Biochemist: An arginine in a loop of ThiS, a bacterial sulfur carrier protein, sits amid the site this antibody Fv is modelled to cover.

The target: MNKGKSMKINLNNKEVSMAGESFSVRELLNLMHFTFPMIVVKINSRLVKKEDYERVFIGDGDNVEAIHLISGG

The starting design: VH: EVQLLESGPELVRLGASVKVSCKASGYDITDYIMYWVKQSHGKSLEWIGYINSRFDRISYNQKFKGKATLTVDKSSSTAFMHLNSLTSEDSAVYYCARSDRAGRVIVAMAYWGQGTSVTVSS VL: DIVMTQAAPSVPVTPGESVSISCRSSKSLVFWDGKDVLYWFLQRPGQSPQLLIYRASNRASGVPDRFSGSGSGTAFTLRISKVEAEDVGVYYCMQGVDEPLTFGGGTKLDVK

In silico complex, binder last:
């Protein structure tokens, strides 16, 4: 636990402060409770594929969009 | 010290199942991704899949879907790979391997178990 | 699937010499973050694989500096300077850019 370090990101157009130096996309989604099956993630306007969530990292100053997609039945 | 201790050699019959274990010590098994790799005799390495037990995320090589099932028992710090419906083509050495994290980089397969030999006989 | 090709199945070497082992990929290994996700492993006789290099050029902890990796995109090289008897074994490259993760066929270093 990196208690002495923090970072700020822009998450869905809102500044969010978080403890730590960096998080994987998977870690971020779980911390923010964004565990929807139909979600689209972009970091600095670049799409992150779901299979890459463990391997793509978010750090201080990143602009993150995490959008729940709702499909009609 | 990180150590991955795999279960001992298995001699199993065609059509049977086997469960290979990988006991992790020196770290919390949920903090890193566990990979499984197959090596047939005299051949290269094949990635079977991985399990991220912190988030219950499993990814399989399509070739091994339906053949291999990956699980983790967090209380015993042990990863398992279950192989079903064994054929002679499943005879191989099976490795577990743990990721490492180097800054903002996942390093796949940084630490390896000693391997489990599985021999399928008729 | 990305095909990893190690064209030389074996390379003879005399202790003290330097040697290079090549690996090519069927697609670029440049990942989302702009870096190549290319690994090198050594499997010594009777042992499990050992990580040598990650991200094309980074040595793993405890790996001697006589091992170095280079290359980018689709062509990569592992260089071993001043080969020692303990360097005998099979060297594998692996890509981690796309699933399934795929290995090269291996190159045996035949130390004379």
């Amino acid at each position: 636990m990196n208690k002495g370090k923090s970072m700020k990101i822009n998450l869905n157009n809102k500044e969010v402060s978080m403890a730590g130096e960096s998080f994987s996309v998977r870690e971020l989604l779980n911390l923010m409770h964004f565990t929807f099956p139909m979600i689209v993630v972009k970091i600095n306007s670049r799409l992150v594929k779901k299979e890459d969530y463990e391997r793509v990292f978010i750090g201080d100053g990143d602009n993150v969009e995490a959008i729940h997609l709702i499909s009609g039945g | 010290e990180v150590q991955l201790l795999e279960s001992g050699p298995e001699l199993v019959r065609l059509g049977a199942s086997v469960k290979v274990s990988c006991k992790a010590s020196g770290y919390d098994i949920t903090d890193y991704i566990m990979y499984w790799v197959k090596q047939s005799h005299g051949k290269s390495l094949e990635w079977i899949g991985y399990i991220n037990s912190r988030f219950d995320r499993i990814s399989y090589n399509q070739k091994f879907k339906g053949k291999a099932t990956l699980t983790v028992d967090k209380s015993s710090s042990t990863a398992f790979m279950h192989l079903n419906s064994l054929t002679s083509e499943d005879s191989a050495v099976y490795y577990c391997a743990r990721s490492d994290r180097a800054g903002r980089v996942i390093v796949a397969m940084a630490y390896w178990g000693q391997g489990t030999s599985v021999t399928v006989s008729s | 699937d990305i095909v990893m090709t190690q064209a030389a199945p074996s390379v003879p070497v005399t202790p003290g010499e330097s040697v290079s082992i090549s690996c090519r990929s069927s697609k670029s290994l440049v990942f989302w973050d702009g870096k190549d996700v290319l690994y090198w492993f050594l499997q010594r006789p009777g042992q499990s694989p050992q990580l040598l290099i990650y991200r094309a050029s980074n040595r793993a902890s405890g790996v001697p500096d006589r091992f170095s990796g280079s290359g980018s995109g689709t062509a990569f090289t592992l260089r071993i300077s001043k080969v020692e008897a303990e360097d005998v074994g099979v060297y594998y490259c692996m890509q981690g850019v796309d699933e399934p993760l795929t290995f090269g066929g291996g190159t045996k270093l035949d130390v004379k």

How should I read the comparisons?

Structural biologist: Structures and outcomes alike are computed rather than measured, with each effect resting on a prediction model's interface score. HC and LC mark the antibody's heavy and light chains, each numbered sequentially, and residues without a chain label belong to ThiS. That arginine is Arg55.

Biochemist: What does HC Arg101 to Ala do?

Structural biologist: The candidate is far inferior by the score. In CDR-H3, the arginine forms a salt bridge with Glu27, hydrogen-bonds to the Ser22 backbone and lies against Phe57. Alanine is probably too short for any of that, and no reliable binding mode emerges.

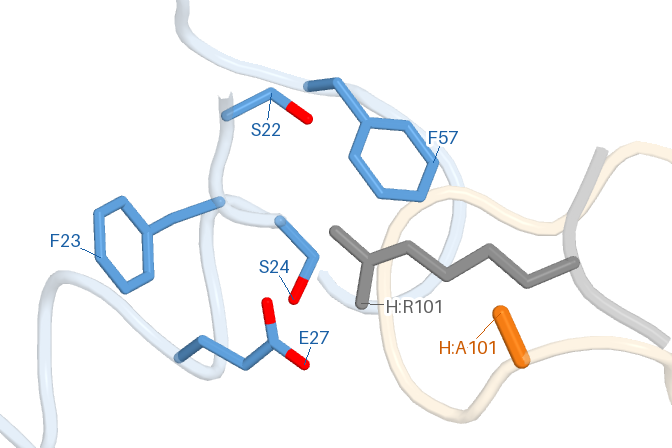
HC Arg101 to Ala near Ser22, Glu27 and Phe57, with the old side chain gray, the new one orange and target residues blue. The close-ups each come from a single predicted structure, whose polar contacts are dashed; only those that persist from model to model count as bonds in the text.

Biochemist: And HC Arg57 to Met?

Structural biologist: It is inferior, and the antibody's placement becomes uncertain. This CDR-H2 arginine sits close to the like charge of Arg26, so removing it might seem helpful. The starting contacts don't explain the loss.

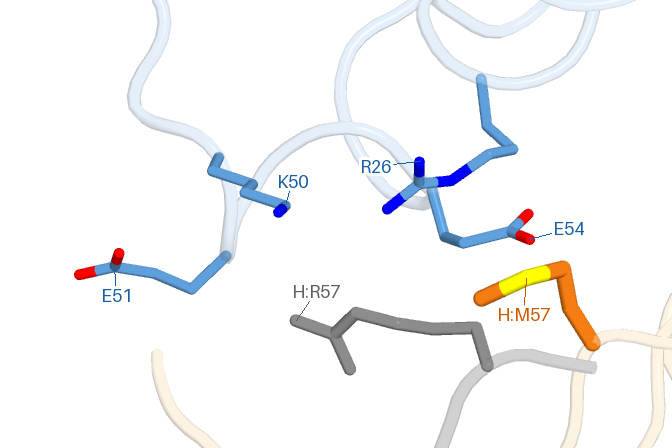
HC Arg57 to Met near Arg26 and Glu54.

Biochemist: What about HC Arg101 to Tyr?

Structural biologist: The score is about level, so the arginine stays. Tyrosine gives up the Glu27 and Ser22 bonds but still rests on Phe57. Set beside alanine, this suggests that enough bulk to cover Phe57 matters more than positive charge.

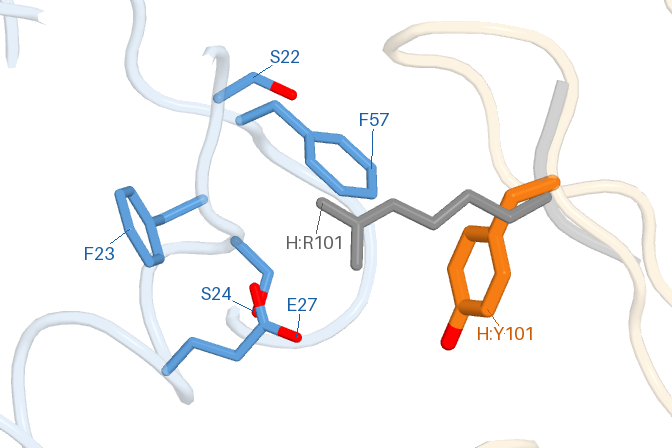
HC Arg101 to Tyr beside Ser22, Glu27 and Phe57.

Biochemist: How does LC Trp32 to Glu fare?

Structural biologist: It is far inferior. This CDR-L1 tryptophan nestles against Ile43, Arg46, Val48 and Val56, with hydrogen bonds to Arg46 and the Leu47 backbone. With glutamate the model cannot settle on a complex, presumably because a smaller, charged group suits this largely hydrophobic patch poorly.

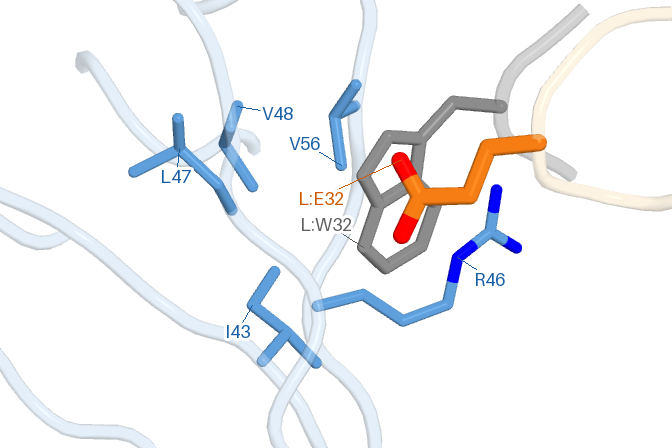
LC Trp32 to Glu among Ile43, Arg46, Leu47, Val48 and Val56.

Biochemist: And next door, LC Phe31 to Asn?

Structural biologist: By the score, that is also far inferior. The phenylalanine ring covers Asp52, Arg55 and Val56. Small, polar asparagine likely cannot replace that broad surface, and no dependable pose is found.

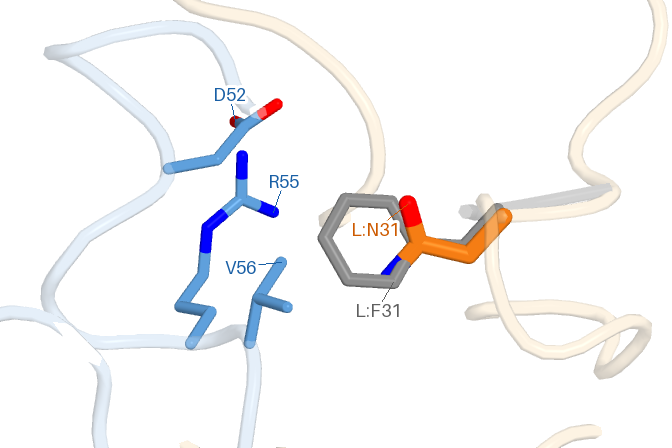
LC Phe31 to Asn beside Asp52, Arg55 and Val56.

Biochemist: What comes of LC Gly96 to Arg?

Structural biologist: A far inferior candidate, with no trustworthy placement. This CDR-L3 glycine hydrogen-bonds to Arg55 through its backbone. Arginine may crowd that close approach while bringing two positive charges together.

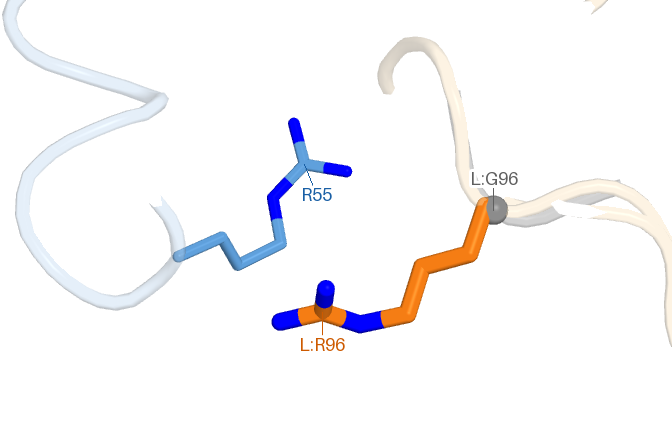
LC Gly96 to Arg next to Arg55.

Biochemist: And LC Gly96 to Leu?

Structural biologist: Inferior too, though by less. The pose is again uncertain, so the Arg55 bond cannot be counted on. Since leucine is neutral, I infer that bulk or lost backbone freedom is a problem in itself.

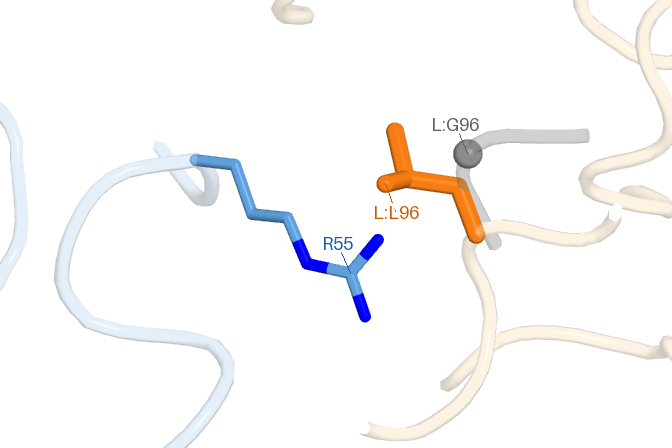
LC Gly96 to Leu next to Arg55.

Biochemist: Where does HC Phe55 to Asn land?

Structural biologist: It is inferior to the starting design, still the best design so far. This CDR-H2 ring leans on Arg26 and Glu27 in a target helix. Charged residues have nonpolar stems that a ring can cover, which asparagine probably does poorly. The docking becomes unreliable.

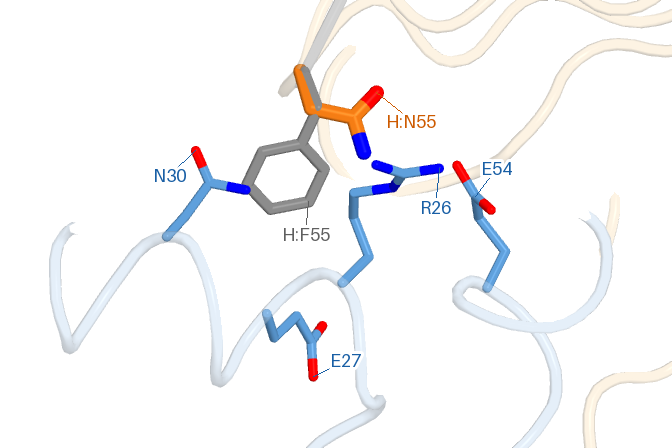
HC Phe55 to Asn near Arg26, Glu27 and Asn30.

Biochemist: What happens with LC Asp98 to Arg?

Structural biologist: It is far superior by the score and becomes the best design so far. The CDR-L3 aspartate has no stable target contact, and the arginine only grazes Arg55. Elsewhere, HC Arg104 trades packing on Phe57 for a backbone-to-backbone hydrogen bond with it, HC Ile106 gains the same kind of bond with Arg55, and HC Asn52 settles against Glu54. LC Trp32 loses its backbone bond to Arg46. The charge reversal may suit the site's acidic residues, but its own contact hardly explains the gain.

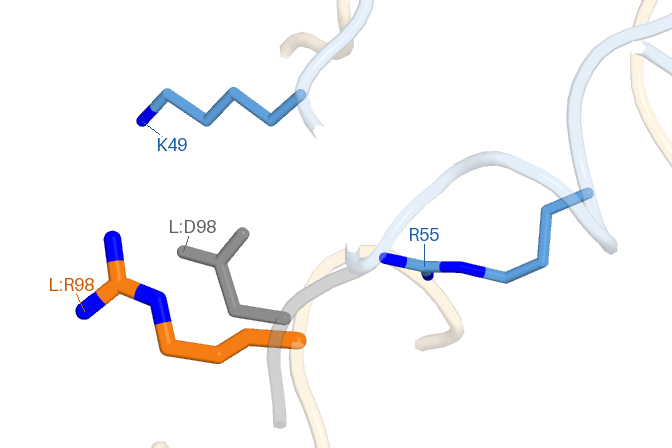
LC Asp98 to Arg near Lys49 and Arg55.

Biochemist: On that background, what about HC Ala102 to Ser?

Structural biologist: The result is inferior. Neither residue holds a contact with ThiS, yet the new backbone bonds from HC Arg104 and HC Ile106 disappear, as does HC Asn52's packing. The earlier contacts of HC Arg104 and LC Trp32 return. Serine may subtly alter the shape of CDR-H3.

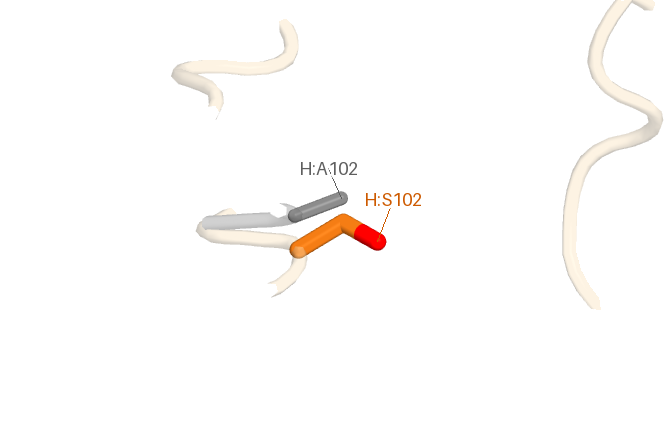
HC Ala102 to Ser, with no target residue close enough to draw.

Biochemist: And HC Phe55 to Asp?

Structural biologist: That mutation is far inferior, leaving no convincing pose. The ring by now lies across Arg26, Glu27 and Asn30. Aspartate would give up that cover, as asparagine does, and may also be repelled by Glu27.

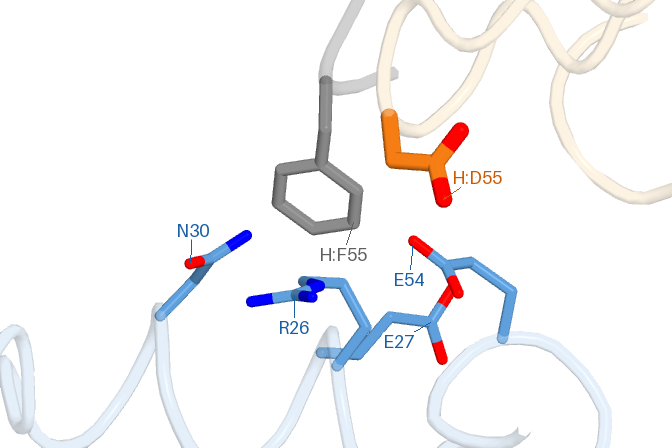
HC Phe55 to Asp near Arg26, Glu27 and Asn30.

Biochemist: How about LC Pro100 to Ser?

Structural biologist: This candidate is superior and is carried forward. Neither residue engages the target steadily. HC Arg104 gains packing on Ser22 and Phe57 but loses its backbone bond to Phe57, and LC Trp32 regains its backbone bond to Arg46. At Glu54, packing by HC Asn52 and a salt bridge from HC Arg57 are lost. Removing proline may relax CDR-L3, though such mixed changes leave the cause unclear.

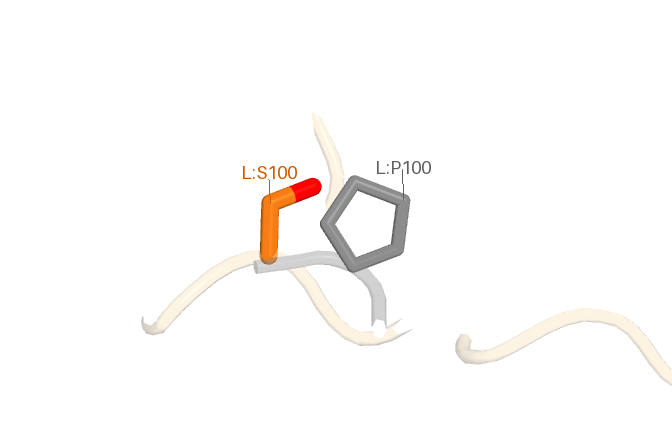
LC Pro100 to Ser, with no target residue close enough to draw.

Biochemist: What does HC Tyr50 to Lys give?

Structural biologist: An inferior score. The CDR-H2 tyrosine just brushes Glu54, whereas lysine ends up near Arg55, where repulsion is plausible. HC Arg57 recovers its Glu54 salt bridge, but HC Ile33 comes off Glu54 and HC Arg101 loses its bond to the Ser22 backbone.

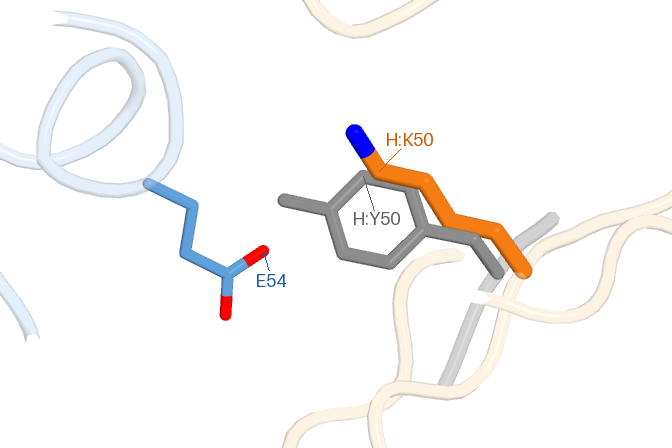
HC Tyr50 to Lys beside Glu54.

Biochemist: And HC Val105 to Asp?

Structural biologist: The score is essentially unchanged, and valine is kept. Both side chains merely skim Phe57, so this CDR-H3 position is probably exposed enough to tolerate a charge.

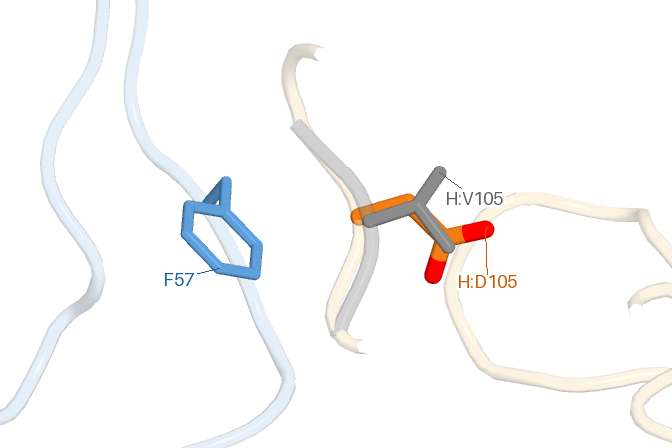
HC Val105 to Asp beside Phe57.

Biochemist: What follows from LC Val37 to Ala?

Structural biologist: It proves superior, making it the best design so far. Neither side chain at this CDR-L1 position has a lasting target contact. HC Arg54 takes over the Glu27 salt bridge from HC Arg101, while Glu54 regains HC Asn52's packing and HC Arg57's salt bridge. HC Arg101 loses its bond to the Ser22 backbone, and HC Arg104 comes off Ser22. The effect seems indirect, perhaps through how the loops sit together.

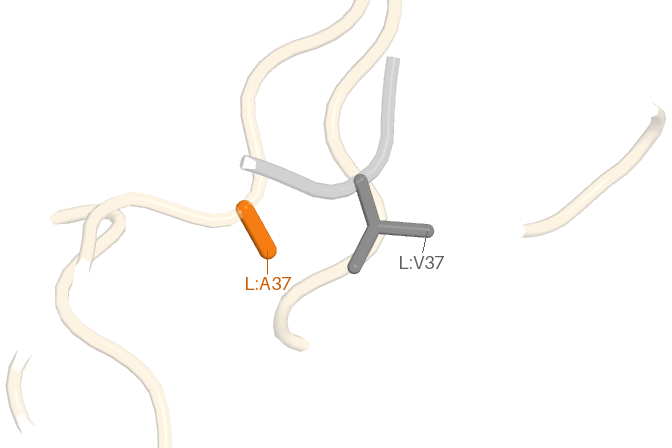
LC Val37 to Ala, with no target residue close enough to draw.

Biochemist: Which design comes out best overall?

Structural biologist: The one combining LC Asp98 to Arg, LC Pro100 to Ser and LC Val37 to Ala. It is far superior to the start by the score, and its interface is confidently predicted. Here LC Arg98 forms a salt bridge with Glu51, and HC Arg104 forms one with Asp62.

Its sequence: VH: EVQLLESGPELVRLGASVKVSCKASGYDITDYIMYWVKQSHGKSLEWIGYINSRFDRISYNQKFKGKATLTVDKSSSTAFMHLNSLTSEDSAVYYCARSDRAGRVIVAMAYWGQGTSVTVSS VL: DIVMTQAAPSVPVTPGESVSISCRSSKSLVFWDGKDALYWFLQRPGQSPQLLIYRASNRASGVPDRFSGSGSGTAFTLRISKVEAEDVGVYYCMQGVRESLTFGGGTKLDVK

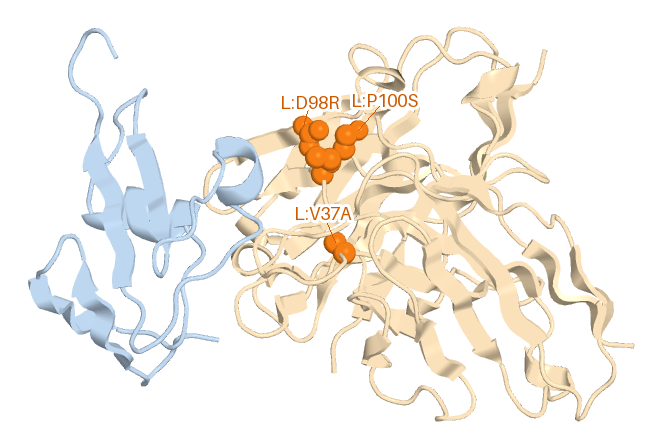
The whole final complex, with ThiS pale blue, the antibody pale orange and the side chains that differ from the start as orange spheres.

Biochemist: So what does ThiS want from a binder?

Structural biologist: The predictions favor aromatic cover in three places: LC Trp32 on the Ile43, Val48 and Val56 patch, LC Phe31 over Arg55, and HC Phe55 on the helix bearing Arg26. They favor a large side chain at HC 101 against Phe57, with arginine or tyrosine serving, and glycine at LC 96, whose backbone bonds to Arg55. Arginines at HC 54, HC 57, HC 104 and LC 98 pair with the site's acidic residues in the final model. Away from direct contact, alanine at LC 37 and HC 102 and serine at LC 100 are preferred.

The predictions argue against swapping those aromatic rings for small polar or acidic groups, adding bulk at LC 96, or placing lysine at HC 50, near Arg55.